Antibody substitutions against a charged helix-turn-helix surface

A helical surface that mixes acidic side chains with arginines is a tricky thing to cover, because every charge taken out of water needs some compensation. That is the problem here, where an antibody Fv faces a helix-turn-helix domain-containing protein from Pseudomonadota.

Target: MSNYQDRLQAEIERVGVTHLSRKLGIARNTLYNWSEKANVPLDKLMAMGEHGLDVTYVITGNHTLPAQYSEQDIAIADSIKKLDPIIRNFIMKGLEL

Starting Fv: VH: QVQLQESGPGLVKPSETLSLTCTVSGFPVNKYLLHWVRQAPGKGLEWLGVIYRDGRTHYNTPFTSRLTISVDTSKNQFSLKLSSVTAADTAVYYCARQYRGSLDHWGQGTLVTVSS VL: EIVLTQSPDFQSVTPKEKVTITCRASQSVEDDLHWYQQKPDQSPKLLIKHATTLASGIPSRFSGSGSGTDFTLTINSLEAEDAATYYCQQLDDHSSTFGQGTKLEIK

Folding the sequences together gives this model.
């Protein structure tokens, strides 16, 4: 079973370090350092998700697969989306997101 | 220290499958992007493909139908299979590790000759 | 497909001289351009990464410059041991190509 760091590195590589660097305006070395230290800021991880990174896979180890995603998993995500932004951010930081 | 070493048969018959293994040490094979590159005698370097730490592959366009790159984490090895070979596939084959966007370590290379 | 064209194909040079090798890309590769040295009967060795950054253990007489489509490898004060073939490489997120090589020989 892969850990969070391995999944983060794999997704950054799959999406492309140069692609993410260009879309986010972030130097390649910063992305390399974040992936090696597994210390990406939450807002940057979410921004990578807008540009092709599978945030659910990075966090949980399970890919975002619409046909194979459980109803409970979807309900959890929807509930998080509906939270007050301050509470949502606190939860995401508690998950080290 | 980081080392890569190619191994496999030096002679392969036309139409058969060329099969090579790269044994790595000093790093886990599933923690880096790994490449195959070849060089025909007296010619330049030709990139063949890459395998990602999650097992995905990208191959150079001329090889997409004949090339398979795979990894064996338990043996700390990755391998190359090139099917339906001809004399044009005679080359020295190198494995290499990608670190932070460049190929920082290479194997010593192994010559594969395709001949009847 | 990105094509890398090196110039010259071959150069015979005197020790202590400055040597310049160029690499031109058919389209912009930004700074995803790397240089390798290959001595006879040896594997390639990384010299310059990302157009300008000297690789670990490489003598300071080597330097790289350029971005986009036009790149240069410079050897200041050539040594006899620098007789080799030099390759530029484009390596982006998903693919790679090499230049055709530049062979340097010592007079």
């Amino acid at each position: 079973m892969s850990n969070y760091q391995d999944r983060l590195q794999a997704e950054i590589e799959r999406v492309g370090v140069t692609h993410l660097s260009r879309k986010l305006g972030i130097a390649r070395n910063t992305l390399y350092n974040w992936s090696e230290k597994a210390n990406v800021p939450l807002d940057k991880l979410m921004a990578m998700g807008e540009h092709g990174l599978d945030v659910t896979y990075v966090i949980t180890g399970n890919h975002t697969l619409p046909a194979q995603y459980s109803e409970q998993d979807i309900a959890i995500a929807d509930s998080i989306k509906k939270l007050d932004p301050i509470i949502r951010n606190f939860i995401m930081k508690g998950l080290e997101l | 220290q980081v080392q890569l070493q190619e191994s496999g048969p030096g002679l392969v018959k036309p139409s058969e499958t060329l099969s090579l293994t790269c044994t790595v040490s000093g790093f886990p094979v599933n923690k880096y992007l790994l490449h195959w590159v070849r060089q025909a005698p007296g010619k330049g370097l030709e990139w063949l493909g890459v395998i990602y730490r999650d097992g995905r592959t990208h191959y150079n366009t001329p090889f997409t139908s004949r090339l398979t790159i795979s990894v064996d984490t338990s043996k700390n090895q990755f391998s190359l299979k090139l099917s339906s070979v001809t004399a044009a596939d005679t080359a020295v084959y190198y494995c290499a590790r990608q670190y932070r966007g460049s190929l920082d370590h290479w194997g010593q290379g192994t010559l594969v000759t395709v001949s009847s | 497909e990105i094509v890398l064209t090196q110039s010259p194909d071959f150069q015979s040079v005197t020790p202590k001289e400055k040597v310049t090798i160029t690499c031109r890309a058919s389209q912009s590769v930004e700074d995803d351009l790397h240089w390798y040295q290959q001595k006879p009967d040896q594997s390639p060795k990384l010299l310059i990464k990302h157009a300008t950054t000297l690789a670990s253990g490489i003598p300071s007489r080597f330097s790289g410059s350029g971005s986009g489509t036009d790149f240069t490898l410079t050897i200041n004060s050539l040594e006899a041991e620098d007789a080799a073939t030099y390759y530029c490489q484009q390596l982006d997120d998903h693919s790679s190509t090499f230049g055709q090589g530049t062979k340097l020989e010592i007079k």

The structures and binding effects may be plausible, but all are computed and none measured. Binder residues are marked heavy or light, and unmarked ones belong to the target. Numbering is sequential along each chain, with no antibody scheme. Each step is made from, and compared with, the baseline, meaning the best design so far.

Introduced together in step 1, heavy L33->Y and heavy R100->V are predicted to impair binding severely. In the baseline, heavy L33 rests against E13, while heavy R100 in CDR-H3 lies on Y32, hydrogen-bonds to N33 and forms a salt bridge with E36. Valine cannot do that polar work, but the variant has no reliable pose, and this step cannot separate the substitutions.

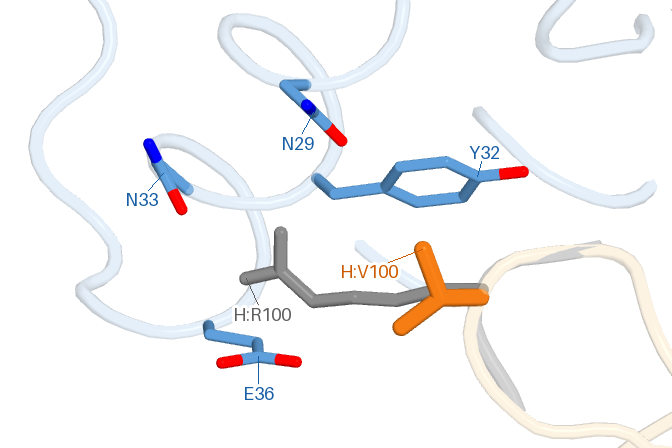
Heavy R100->V is laid onto the earlier pose, with the old side chain gray, the new one orange and target N29, Y32, N33 and E36 blue. The close-ups each come from a single predicted structure, whose polar contacts are dashed; the text counts only contacts that most of the models share.

Honestly, the heavy K31->Y mutant of step 2 looks like a big setback in the prediction. This CDR-H1 lysine forms a salt bridge with D6. Tyrosine still touches and hydrogen-bonds to D6, and adds a backbone hydrogen bond with Q9, but these apparently do not replace the charge pairing.

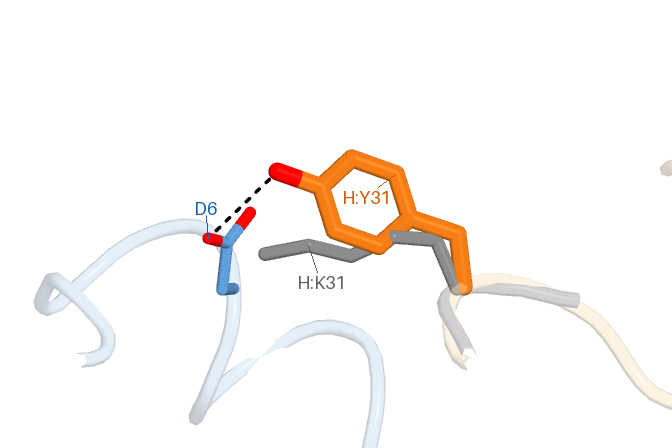
Heavy K31->Y is shown beside D6, with the old binder laid onto the new pose.

Predicted binding after light E30->I, step 3, is about the same. A CDR-L1 salt bridge to R22 gives way to packing against that arginine, so the charge here seems dispensable.

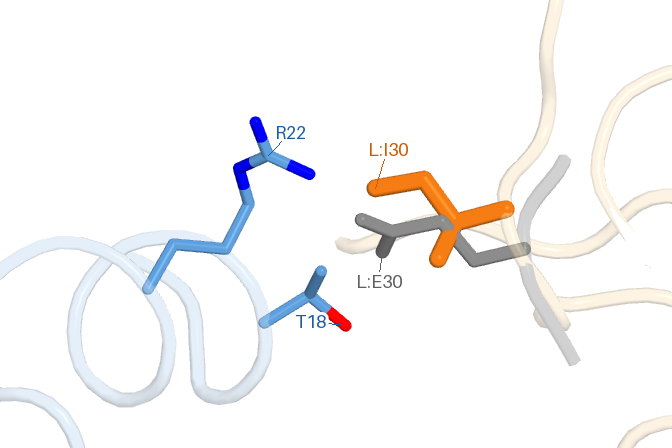
Light E30->I is shown with T18 and R22.

If the binder is given heavy R53->E and heavy R56->I, as in step 4, it is expected to bind far worse. In CDR-H2, heavy R53 lies along Q9, A10 and E13, hydrogen-bonding to Q9 and pairing with the charge of E13, while heavy R56 leans on R14. The variant cannot be placed with confidence. A glutamate facing E13 plausibly brings repulsion, though either substitution could contribute.

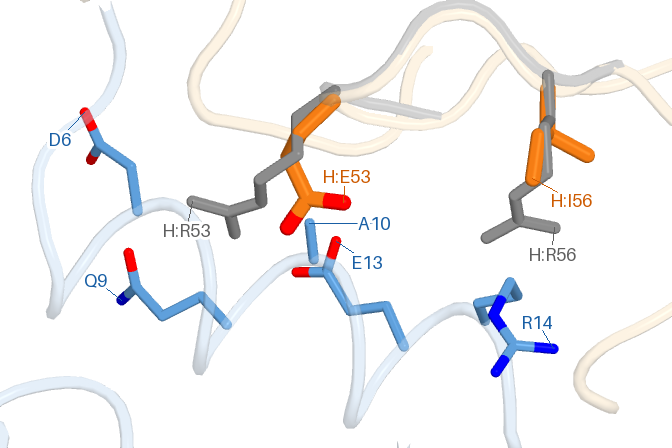
Heavy R53->E and heavy R56->I are laid onto the earlier pose near Q9, A10, E13 and R14.

In step 5, light E30->D has essentially no effect on predicted binding. The shorter acid still bridges to R22, which fits a tolerant position.

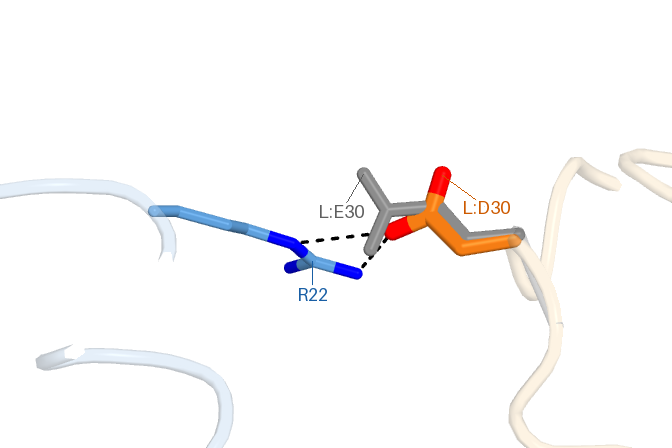
Light E30->D is shown beside R22, with the old binder laid onto the new pose.

The step 6 mutant, heavy G101->V with light D31->Q, looks like a wash in the model. Valine packs against Y32 where glycine makes a backbone hydrogen bond, and glutamine gives up the aspartate's salt bridge to R28 without finding a lasting partner. New packing may offset the lost polar contacts, or those contacts may simply matter little.

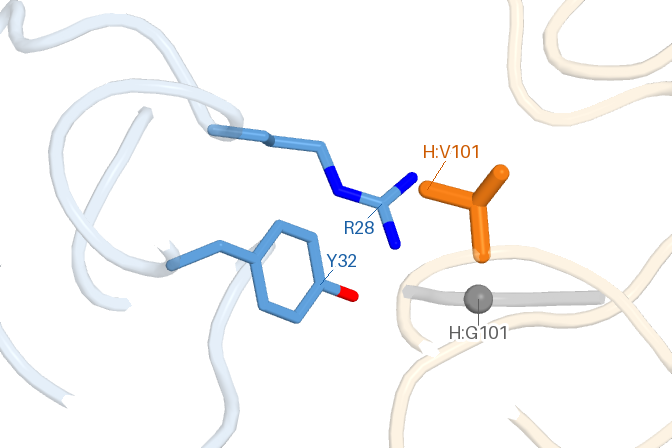
Heavy G101->V is shown with R28 and Y32.

Binding after heavy R56->E and light D93->Y, step 7, is predicted to be weaker. Light D93 in CDR-L3 nestles against G16 and T18 and hydrogen-bonds to the backbone of V17, T18 and H19, much as a carboxylate caps the start of a helix. Tyrosine lies against E13 and R14 instead, and heavy E56 loses steady contact with the target. The pose shifts, breaking the salt bridges from heavy K31 to D6 and heavy R53 to E13. Losing the cap is a plausible cause, but it is not isolated.

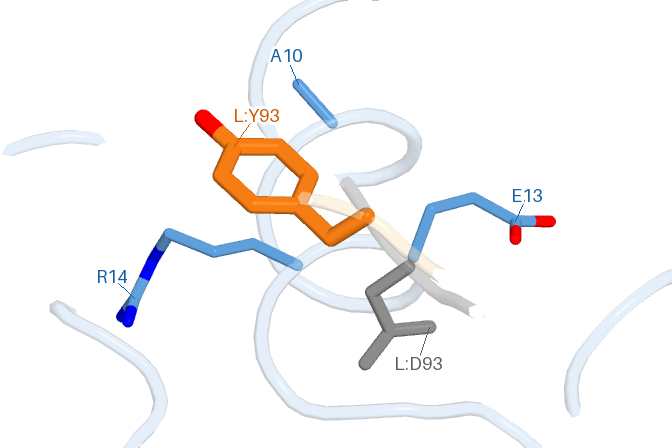
Light D93->Y is shown near A10, E13 and R14, with the old binder laid onto the new pose.

Given light H94->W in step 8, the binder is expected to bind much as before. Histidine only grazes E13, R14 and V15, and tryptophan only grazes R14 and V15, so the larger ring seems to find little to hold.

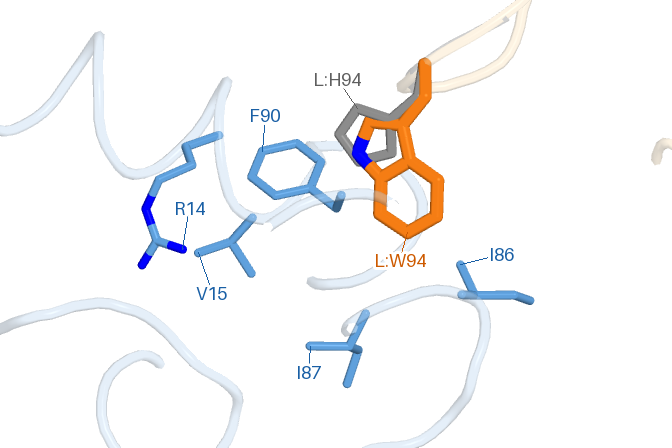
Light H94->W is shown near R14 and V15, with the old binder laid onto the new pose.

When introduced in step 9, light D31->T leaves predicted binding about where it is. The salt bridge to R28 fades to a glancing contact. Together with step 6, this suggests that the acid is optional.

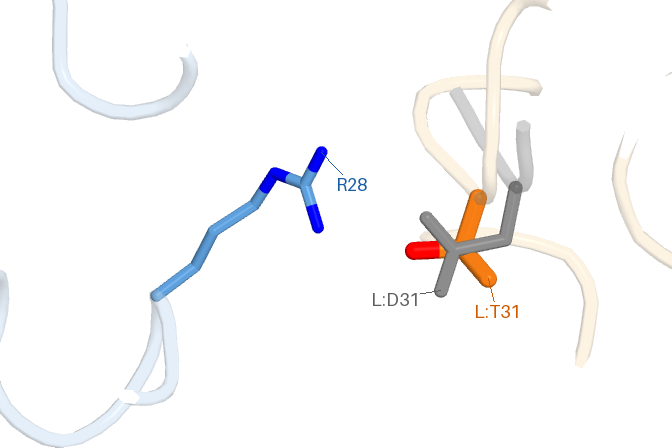
Light D31->T is shown beside R28.

Frankly, the step 10 mutant, heavy R100->I with light D93->L, looks far worse in the prediction. No dependable pose emerges. Aliphatic side chains can reproduce neither the arginine's bonds to N33 and E36 nor the aspartate's hold on the V17 to H19 backbone, so either loss could be responsible.

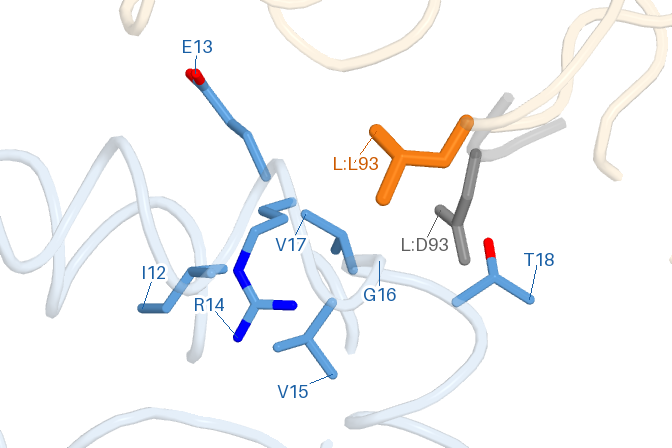
Light D93->L is laid onto the earlier pose near G16, V17 and T18.

Predicted binding after heavy Y52->L, step 11, is stronger. The CDR-H2 tyrosine sits against E13, whereas leucine sits against R14. Light H94 also gains hydrogen bonds to the backbone of E13 and R14, although light H50 stops packing against R28. The smaller side chain may let CDR-L3 settle against this stretch of helix. The substitution is carried forward into the baseline.

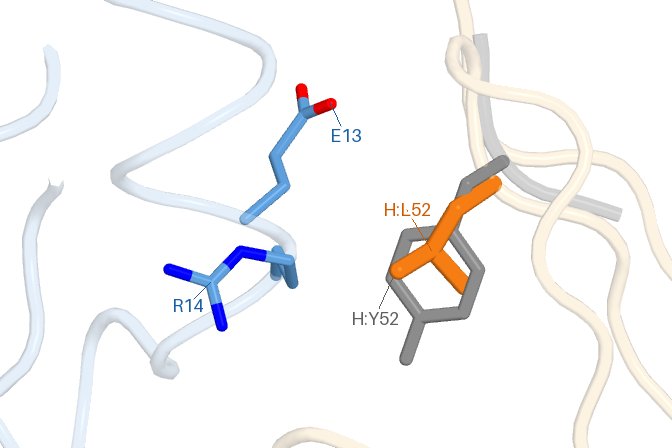
Heavy Y52->L is shown with E13 and R14.

If this baseline is given heavy R100->V alone, as in step 12, it is expected to bind far worse. Valine still touches Y32, but the bonds to N33 and E36 disappear, as does the backbone hydrogen bond between heavy G101 and Y32. This substitution could therefore account for step 1, leaving the effect of heavy L33->Y unknown.

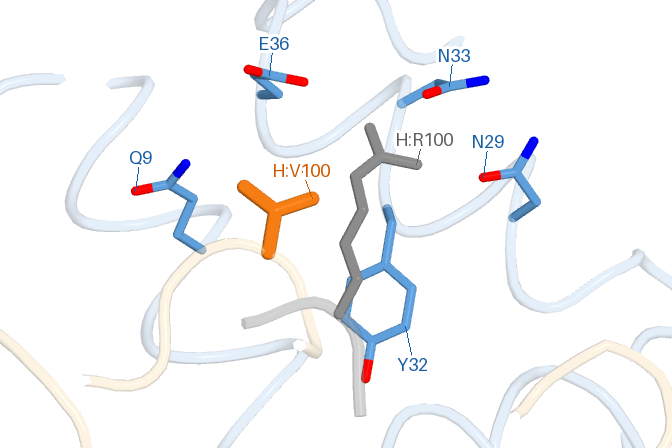
Heavy R100->V is shown with Y32, N33 and E36.

Introduced in step 13, heavy R53->D and light D32->Y are predicted to impair binding. Heavy D53 keeps a hydrogen bond to Q9 and contact with A10 but loses the E13 salt bridge. In CDR-L1, tyrosine replaces a hydrogen bond to T18 and a salt bridge to R28 with packing against both. As in step 4, an acid near E13 is suspect, but it again comes with a second change.

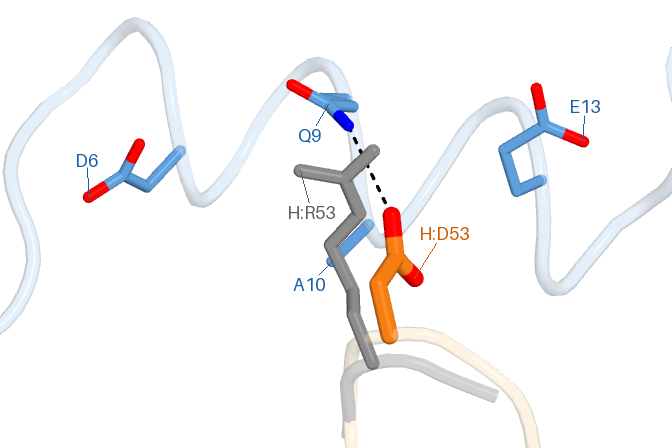
Heavy R53->D is shown with D6, Q9, A10 and E13.

The heavy R100->T mutant of step 14 looks like a long way backward in the model. Threonine touches Y32 and E36, yet makes neither the N33 hydrogen bond nor the E36 salt bridge. A small polar group is apparently no substitute.

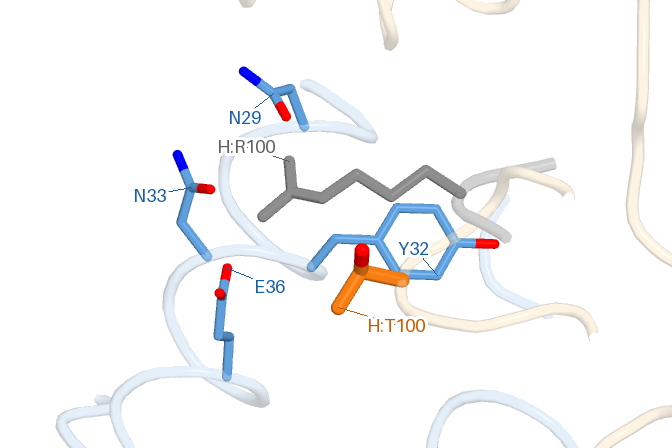
Heavy R100->T is shown with N29, Y32, N33 and E36.

Binding after heavy R100->Q, step 15, is computed to be weaker. Glutamine retains only the packing against Y32, and light D32 loses its polar bonds to T18 and R28. The drop is milder than with valine or threonine, suggesting that a longer side chain without beta branching helps but cannot replace the charged guanidinium.

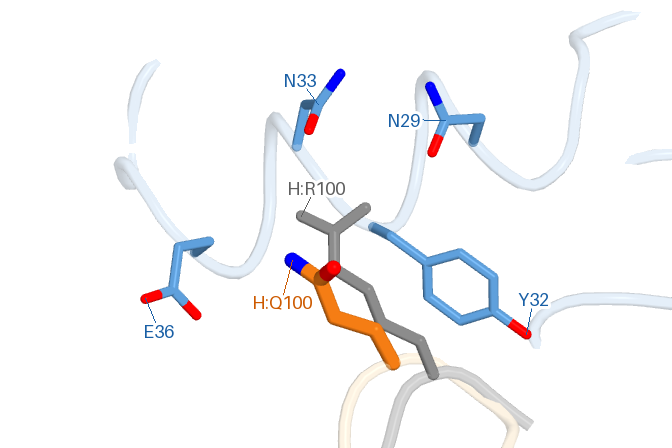
Heavy R100->Q is shown with N29, Y32, N33 and E36.

If the binder is given light D32->L, as in step 16, it is expected to bind better. Leucine trades the hydrogen bond to T18 and the salt bridge to R28 for packing against both, and light D92 gains a salt bridge to R22. Threonine's methyl group and arginine's aliphatic stem offer nonpolar surface, which leucine can probably cover without the cost of desolvating an acid. This substitution joins the baseline.

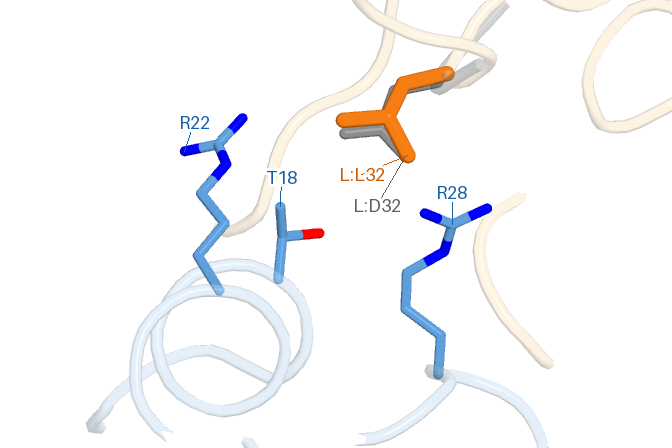
Light D32->L is shown with T18, R22 and R28.

Introduced together in step 17, heavy L33->K and heavy Q98->E improve predicted binding, and both are kept. Lysine rests against E13 as leucine does, with no salt bridge seen, and neither residue at heavy 98 holds steadily to the target. Heavy L52 gains packing with E13 and heavy R53 a backbone hydrogen bond to it, while light H94 loses its bond to the E13 backbone. Positive charge near E13 may help, but the contacts do not reveal which substitution matters.

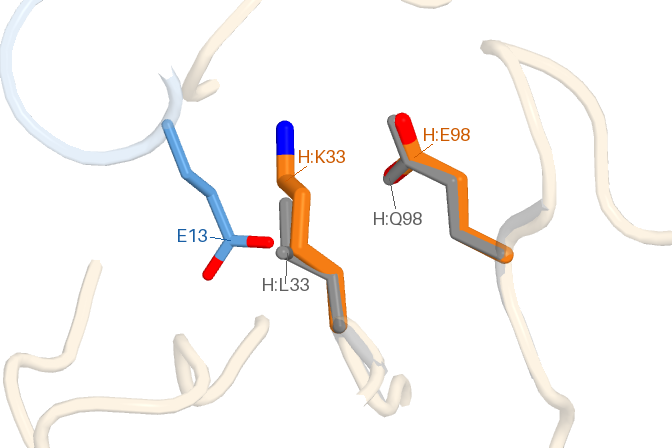
Heavy L33->K and heavy Q98->E are shown with E13, with the old binder laid onto the new pose.

The best design overall carries heavy L33->K, heavy Y52->L, heavy Q98->E and light D32->L. Its interface is confidently modelled, and it is predicted to bind far better than the start.

Final Fv: VH: QVQLQESGPGLVKPSETLSLTCTVSGFPVNKYKLHWVRQAPGKGLEWLGVILRDGRTHYNTPFTSRLTISVDTSKNQFSLKLSSVTAADTAVYYCAREYRGSLDHWGQGTLVTVSS VL: EIVLTQSPDFQSVTPKEKVTITCRASQSVEDLLHWYQQKPDQSPKLLIKHATTLASGIPSRFSGSGSGTDFTLTINSLEAEDAATYYCQQLDDHSSTFGQGTKLEIK

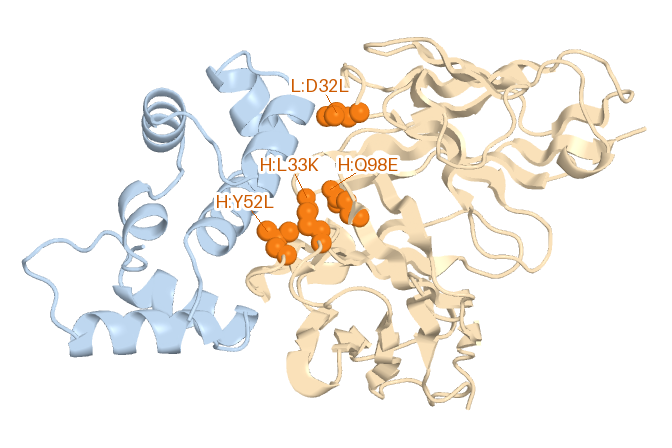
The final complex is shown with the target pale blue, the binder pale orange and the side chains that differ from the start as orange spheres.

For this target, the predictions favor positive side chains facing the acids: most clearly arginine at heavy 100 against Y32, N33 and E36, and lysine at heavy 31 against D6. Paired substitutions also suggest keeping arginine at heavy 53 for E13 and aspartate at light 93 for the V17 to H19 backbone. Leucine is favored at heavy 52, beside E13 and R14, and at light 32, against T18 and R28, while heavy K33 and heavy E98 are supported only as a pair.

Light 30, 31 and 94 tolerate the replacements tried, so a target arginine does not always need an acid opposite it. What the predictions disfavor is an uncharged residue at heavy 100, tyrosine at heavy 31 and, less certainly, an acid at heavy 53 or a bulky hydrophobic side chain at light 93.